Mutating a minibinder against a DUF4145 domain-containing protein

The most distinctive residue at this site on the DUF4145 domain-containing protein is a phenylalanine on an exposed β-strand. Its backbone pairs with a strand of the 66-residue minibinder, while its ring lies against the binder's helix.

Target sequence, possibly a single domain of the protein: MNYINPVVKLNSFTCPYCNTLAQQIWHEATIRKHRSGDFMFEIGYSEMPTIDKIHISTCQACGEYHLWFNNSMIKPDSTGIPLPAQDMPEGIKLIYIEASEIFSKSPRASAALLRLALQHLCQHLGGDGKNINDDIGKMVKNGLDVRVQKSLDVVRITGNNAVHPGQLDIVDNSDIAARLFGLLNFIVEAMITQPKQIEAFFNELPQGAREAIEKRDA

Starting binder: MSERYSDEDIEKIVRALIAFLDAIQGKVSEGVTLRRVRNPDDGSIDHVDIDGPAYPNTKVRVLIRN

The two are predicted to dock like this:
């Protein structure tokens, strides 16, 4: 199905809560803070065209709202972070979710959690989990799409700390984390979901046919 | 035929603005009460006052303008 990344004031995008490409109803507000500490919000038209605008999009499929500040989605916290793949093992899914929840606050911590999740996923799939690059290389030799290896290579090259010591953590860790979210989901889809679906179709065959095939292959 | 916000729309927007305050100040949504002030002419909501532990003597007001 078509995925359209959420962008402020876009008429339709894939809702991060229900994962449906749906029409959005938009509202805007401005915020003023008085010296007394009072907050004043003004819903509706504002003469201030840019900074400190709040936008609210309501998904017409699920009814949930998304909160935008200065053109960035801040609720849900992790704009553009895909949901964890449905067949992701539960312990790995929890790490993925934690990484997505902290991504905006600490991309470095998010990237570290995602590397841990990838290590555990490799172990789940029969690797030793000690060298992720070697484990993924073996999976590619066994049929995993070579684009997985290329994605990992891009993450390693762009994450080279030797280029900008001291400032690299902020920029590189955001890029690394964003790519690792996609990589984890891709591996789960290719190595768990698709084989599971093929096995389900096989098990829908008549028992006699399944037993004949199993006897042949024994 | 003016484009007025429905009570349902206003409630959703106000809840979103409370969540915004949580995002920038933290924990402001706990114990929050909403006081709706209506325009006597047509019964529409004129503004919403937000009270809560984070704002014991400070007003948070949402003005509805079209």
């Amino acid at each position: 199905m078509n995925y359209i990344n959420p962008v402020v004031k876009l008429n339709s995008f894939t809702c991060p809560y229900c994962n449906t490409l749906a029409q959005q109803i938009w509202h805007e507000a401005t915020i003023r803070k008085h010296r007394s500490g009072d907050f004043m919000f003004e819903i509706g038209y504002s003469e201030m065209p840019t900074i400190d605008k709040i936008h609210i999009s309501t998904c017409q499929a699920c009814g949930e709202y998304h909160l935008w500040f200065n053109n960035s989605m801040i609720k849900p916290d992790s704009t553009g972070i895909p949901l964890p793949a449905q067949d992701m093992p539960e312990g790995i899914k929890l790490i993925y979710i934690e990484a997505s929840e902290i991504f905006s606050k600490s991309p470095r911590a998010s990237a570290a959690l995602l590397r841990l999740a990838l290590q555990h996923l490799c172990q789940h799939l029969g690797g030793d989990g000690k060298n992720i690059n070697d484990d993924i290389g073996k999976m590619v030799k066994n049929g995993l799409d070579v684009r997985v290896q290329k994605s990992l290579d891009v993450v390693r090259i762009t994450g080279n700390n030797a280029v900008h010591p001291g400032q690299l953590d902020i920029v590189d860790n955001s890029d690394i984390a964003a790519r690792l979210f996609g990589l984890l989901n891709f591996i789960v889809e290719a190595m768990i979901t698709q084989p599971k679906q093929i096995e389900a179709f096989f098990n829908e065959l008549p028992q006699g046919a399944r037993e004949a095939i199993e006897k042949r292959d024994a | 035929m003016s484009e007025r916000y429905s009570d349902e729309d206003i409630e959703k927007i106000v809840r979103a603005l409370i969540a915004f305050l949580d995002a920038i100040q933290g924990k402001v949504s706990e114990g929050v009460t909403l006081r709706r002030v209506r325009n006597p002419d047509d019964g529409s909501i004129d503004h919403v006052d937000i009270d809560g532990p984070a704002y014991p003597n400070t007003k948070v007001r949402v003005l509805i303008r079209n």

All structures and binding outcomes here are computational estimates, and none has been measured.

That phenylalanine is target F41. Binder strand 3 runs alongside it, with K59, R61, L63 and R65 making backbone hydrogen bonds to target F39, F41 and I43. Binder helix 1 lays I13, A16, L17, F20 and L21 across the neighbouring, mostly hydrophobic sheet.

1. L17→F gives a lower predicted affinity than the starting design. The leucine sits in the middle of the helix against target F41, I43 and I54, and an aromatic ring may be too bulky there. The mutant cannot be placed reliably on the target, so crowding is only an inference.

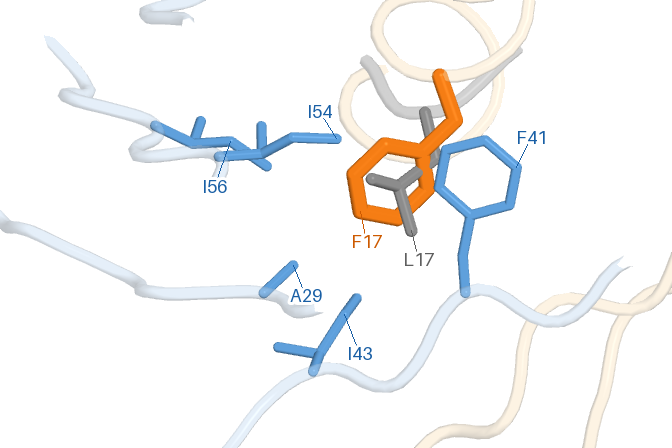
Binder L17→F, with the old side chain gray, the new one orange, and target A29, F41, I43, I54 and I56 blue. Throughout, dashed lines are the polar contacts of just the one model drawn; the text follows the consensus of the predictions, so the two can differ.

2. Y5→F + R15→K + A16→V + L21→K is expected to be a weaker binder than the start. Originally, binder Y5 rests on target H27, I43 and G44, binder R15 grazes target Y65, binder A16 meets target I56 and Y65, and binder L21 covers target F39 and F41. A charged lysine beside those phenylalanines looks costly, but without a dependable pose or separate mutants, the blame cannot be assigned.

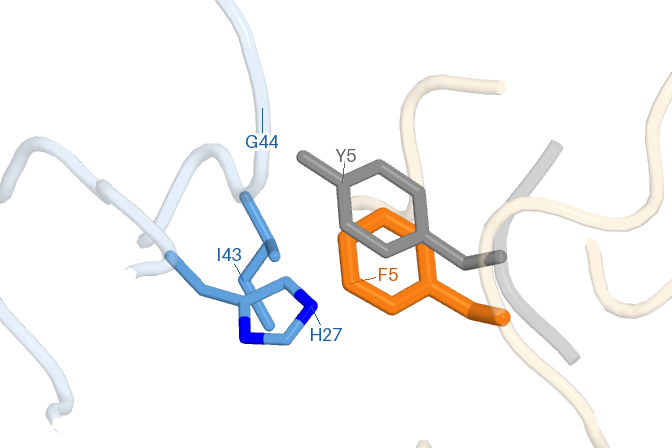
Binder Y5→F beside target H27, I43 and G44.

3. R65→H is predicted to boost binding and becomes the best design so far. Near the end of strand 3, the arginine forms a salt bridge with target E42. Histidine gives that up, keeps the backbone bond to target I43, and lies against target I43, G44 and Y45. The compact ring's fit along this loop may outweigh the lost charge pair. Elsewhere, binder L17 reaches target A29 and binder Y5 leaves target H27.

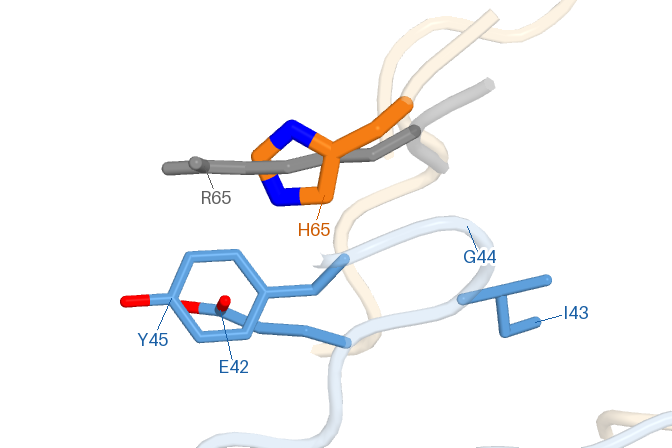
Binder R65→H near target E42, I43, G44 and Y45, with the old binder laid onto the new pose.

4. With I13→A, predicted affinity is far lower than for the best design so far. The helix isoleucine spans target H27, I43 and I56. No trustworthy pose emerges for alanine, whose lone methyl group probably leaves much of that space empty.

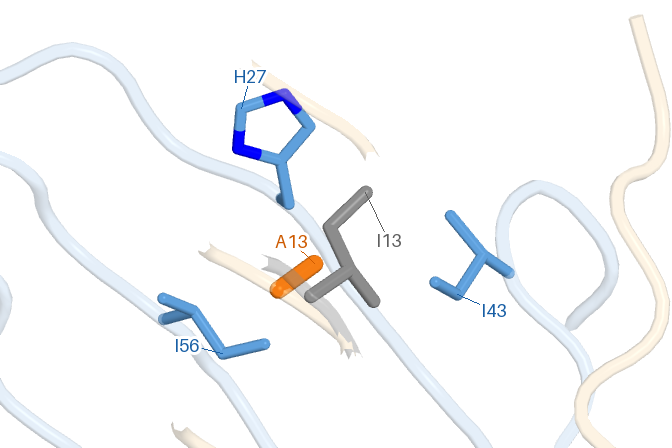
Binder I13→A with target H27, I43 and I56.

5. Y5→F + I13→M + L17→F is far inferior by the score. Beforehand, binder Y5 touches target I43, binder I13 holds the patch just described, and binder L17 meets target A29, F41 and I54. The new contacts are uncertain. L17→F is unfavourable alone in mutant 1, and losing the tyrosine hydroxyl or trading branched isoleucine for flexible methionine may add to the cost.

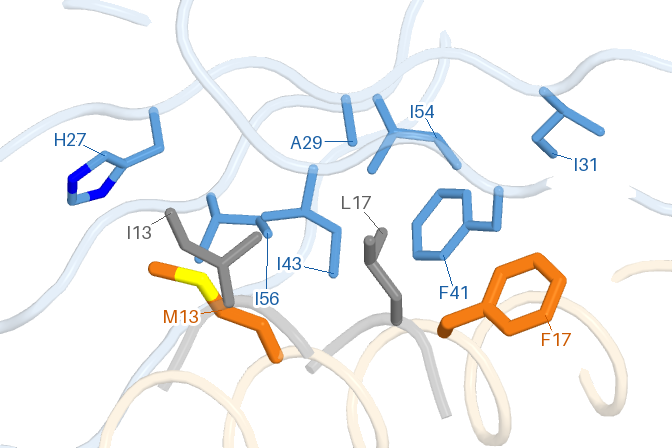
Binder I13→M + L17→F among target H27, A29, F41, I43, I54 and I56.

6. Q25→S leaves predicted affinity about the same and is not kept. The helix glutamine leans on target F39, whereas the shorter serine makes no lasting contact. Binder Y5 gains a hydrogen bond to the target G44 backbone, so either that compensates or the glutamine contributes little.

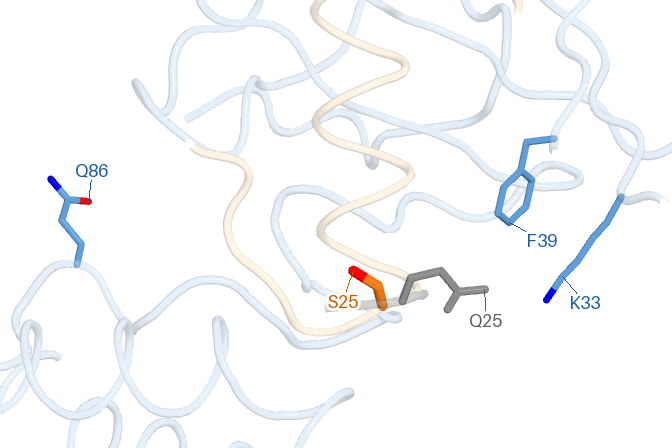
Binder Q25→S near target K33, F39 and Q86.

7. A16→S is predicted to diminish binding. The alanine's methyl group tucks against target I56 and Y65. The mutant's placement is unresolved, but a hydroxyl plausibly suits this greasy spot poorly, and serine also favours helices less than alanine does.

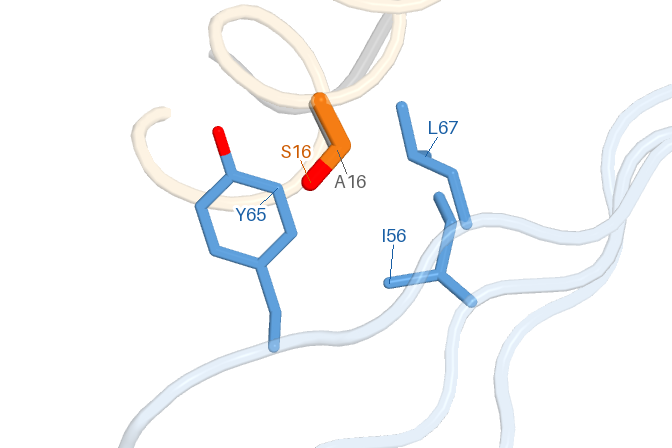
Binder A16→S facing target I56, Y65 and L67.

8. Q25→M is expected to be a stronger binder, and it joins H65 in the best design so far. Methionine only brushes target F39, where glutamine rests more fully, while binder T58 gains contact with that ring. A less polar neighbour may suit the phenylalanine, but the contacts do not clearly explain the gain.

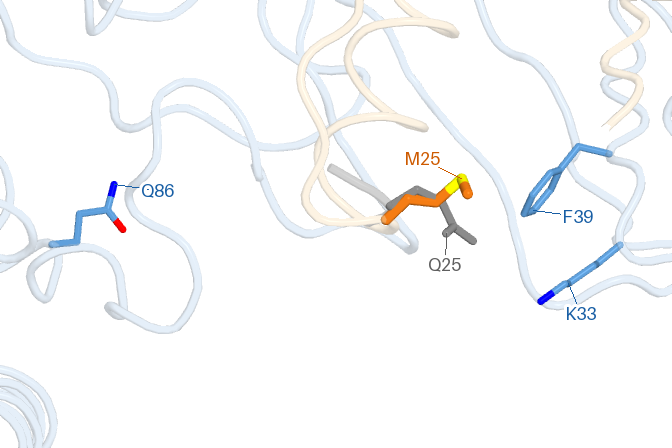
Binder Q25→M near target K33, F39 and Q86.

9. For A16→S + D46→E + H65→R, predicted affinity is much lower, and the bound arrangement is unclear. This mutant repeats the unfavourable serine and removes the histidine ring from target G44 and Y45. Binder D46, on strand 2, has no regular target contact to lose. Mutants 3 and 7 suggest costs at binder positions 65 and 16, though an effect of the glutamate cannot be excluded.

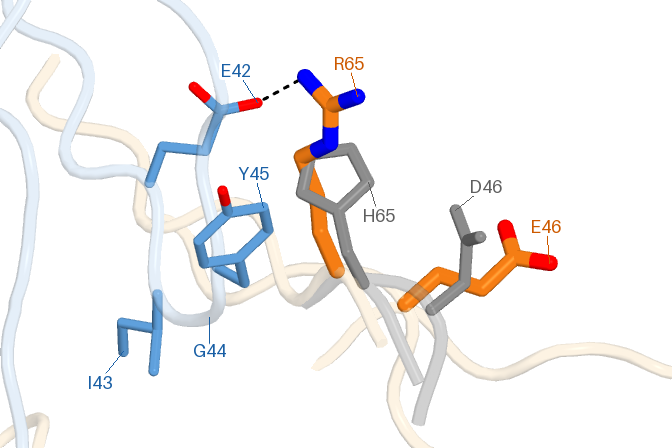
Binder H65→R + D46→E, shown with target E42, I43, G44 and Y45.

10. I13→H + A16→I + V62→Y + L63→V is expected to be a far weaker binder. On the helix, it puts a polar ring and a larger aliphatic group where I13 and A16 meet target I56. On the strand, it enlarges V62, which lies on target F41 and I43, and shortens L63 beside target E42. Overfilling the interface is a reasonable guess, with no credible pose to check it against.

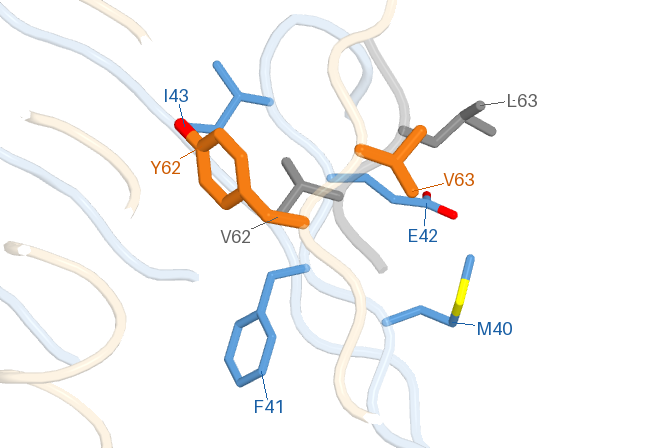
Binder L63→V + V62→Y along target M40, F41, E42 and I43.

11. F20→Y is inferior by the score. The helix phenylalanine occupies a hydrophobic pocket of target I31, F41, I54, L67, F69 and I74. Tyrosine stays there but loses target L67 and I74, perhaps because the ring shifts to accommodate its hydroxyl in this design. Binder H65 gains a hydrogen bond to target E42, apparently too little to compensate.

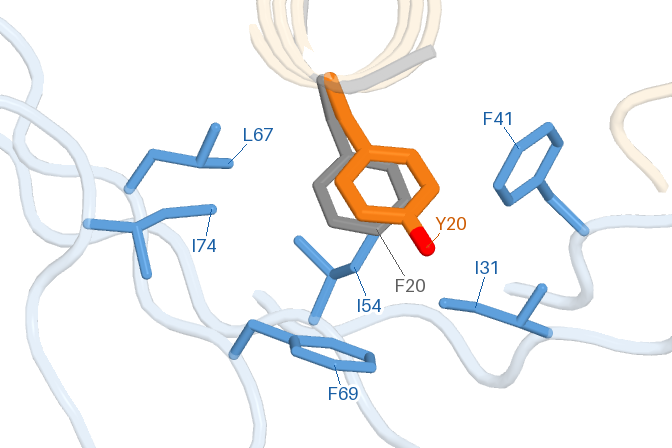
Binder F20→Y among target I31, F41, I54, L67, F69 and I74, with the old binder laid onto the new pose.

12. K12→I + L63→R + H65→R has a higher predicted affinity, and all three mutations enter the best design so far. Both arginines keep the backbone pairing and form salt bridges with target E42. Binder R63 also lies on target M40, while binder R65 hydrogen-bonds to target T30 and the Y45 backbone. Helix position 12 has no persistent contact before or after. Positive charge around the glutamate is an attractive explanation, but no mutation is isolated here, and with L63 present, mutant 3 favours histidine over arginine.

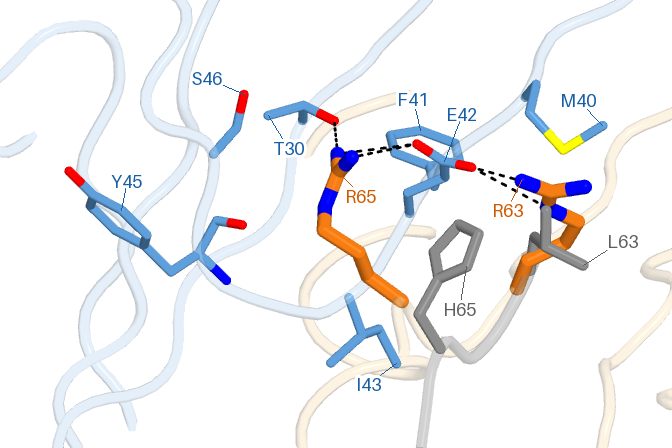
Binder H65→R + L63→R with target T30, M40, E42, Y45 and S46.

13. K59→Y + R63→F + I64→L + R65→E is predicted to diminish binding sharply. Before these strand changes, binder K59 lies against target D38 and binder I64 skims target I43. The mutant removes both arginines that pair with target E42 and puts a negative charge beside it. Repulsion is plausible, although no reliable complex shows it and the other mutations may contribute.

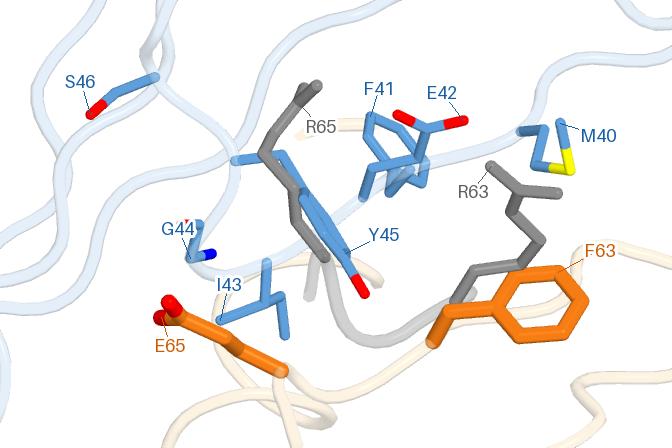
Binder R65→E + R63→F along target M40 through S46.

14. I13→Y + L17→V + R65→M gives a much lower predicted affinity. Tyrosine keeps the isoleucine's partners and adds target E28 and A29, including a hydrogen bond to the E28 backbone. However, valine loses target A29 and I54, and methionine gives up the salt bridge and the side-chain hydrogen bonds. Binder A16, F20 and V62 also lose target Y65, L67 and F41, respectively. The helix may be seated less well overall, so extra contacts at one position can mislead.

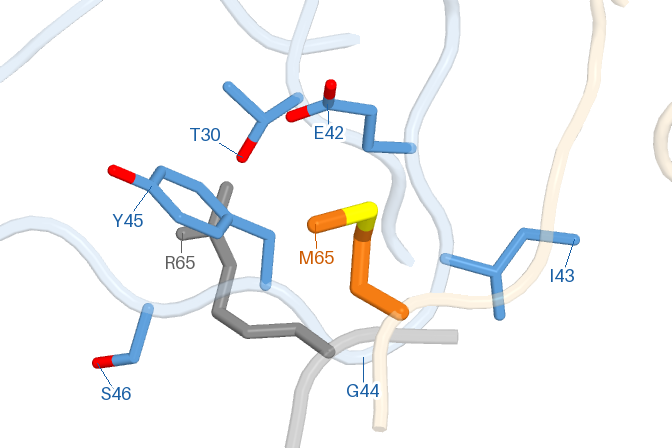
Binder R65→M near target T30, E42, I43 and Y45.

15. F20→Y + G52→S + R63→L + R65→H is superior by the score, and all four mutations are kept. This time the tyrosine retains target L67 and exchanges target I74 for L83. Both salt bridges disappear, but the backbone pairing holds, and histidine hydrogen-bonds to target E42 while lying along target I43, G44 and Y45. Binder loop position 52 has no stable target contact in either form. Binder Y5 engages target G44 and binder I12 reaches target Y65, while binder T58 leaves target F39. Since F20→Y alone is unfavourable in mutant 11, its effect may depend on the surrounding sequence, or the other mutations may offset its cost.

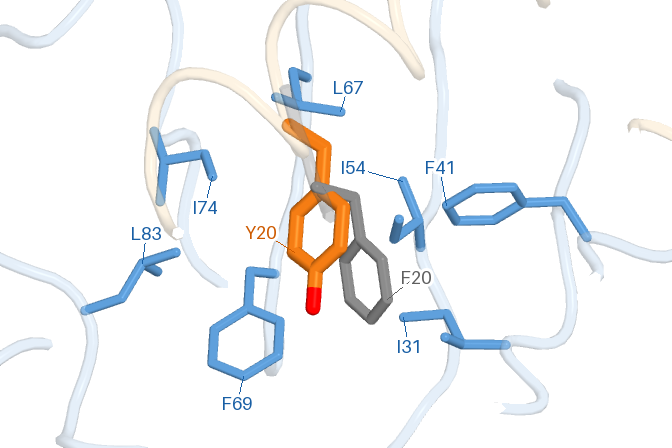
Binder F20→Y among target I31, F41, I54, L67, F69, I74 and L83.

Mutant 15 is the best design overall, with a predicted affinity far higher than the start. Its net changes are K12→I + F20→Y + Q25→M + G52→S + R65→H.

Final binder: MSERYSDEDIEIIVRALIAYLDAIMGKVSEGVTLRRVRNPDDGSIDHVDIDSPAYPNTKVRVLIHN

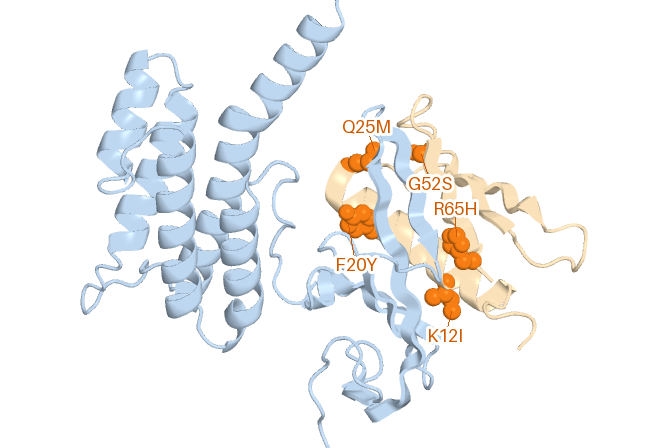
The whole final complex, with the target pale blue, the binder pale orange, and side chains that differ from the start as orange spheres.

The predictions favour a binder that pairs its strand with target F39, F41 and I43 and covers the adjacent sheet with closely fitted hydrophobic side chains. On the binder helix, that means isoleucine at 13, a small alanine at 16, leucine at 17 and an aromatic ring at 20, with tyrosine succeeding only in combination. Binder L21, V60 and V62 complete the nonpolar surface around target F41, and methionine is preferred at binder position 25.

Near target E42, the predictions support either arginines at both binder positions 63 and 65 or leucine with histidine, as in the final design. They disfavour shrinking binder position 13, making 16 polar or putting phenylalanine at 17. On the less direct evidence of combined mutations, they also argue against a charge at 21, a bulky ring at 62 and an acidic residue at 65.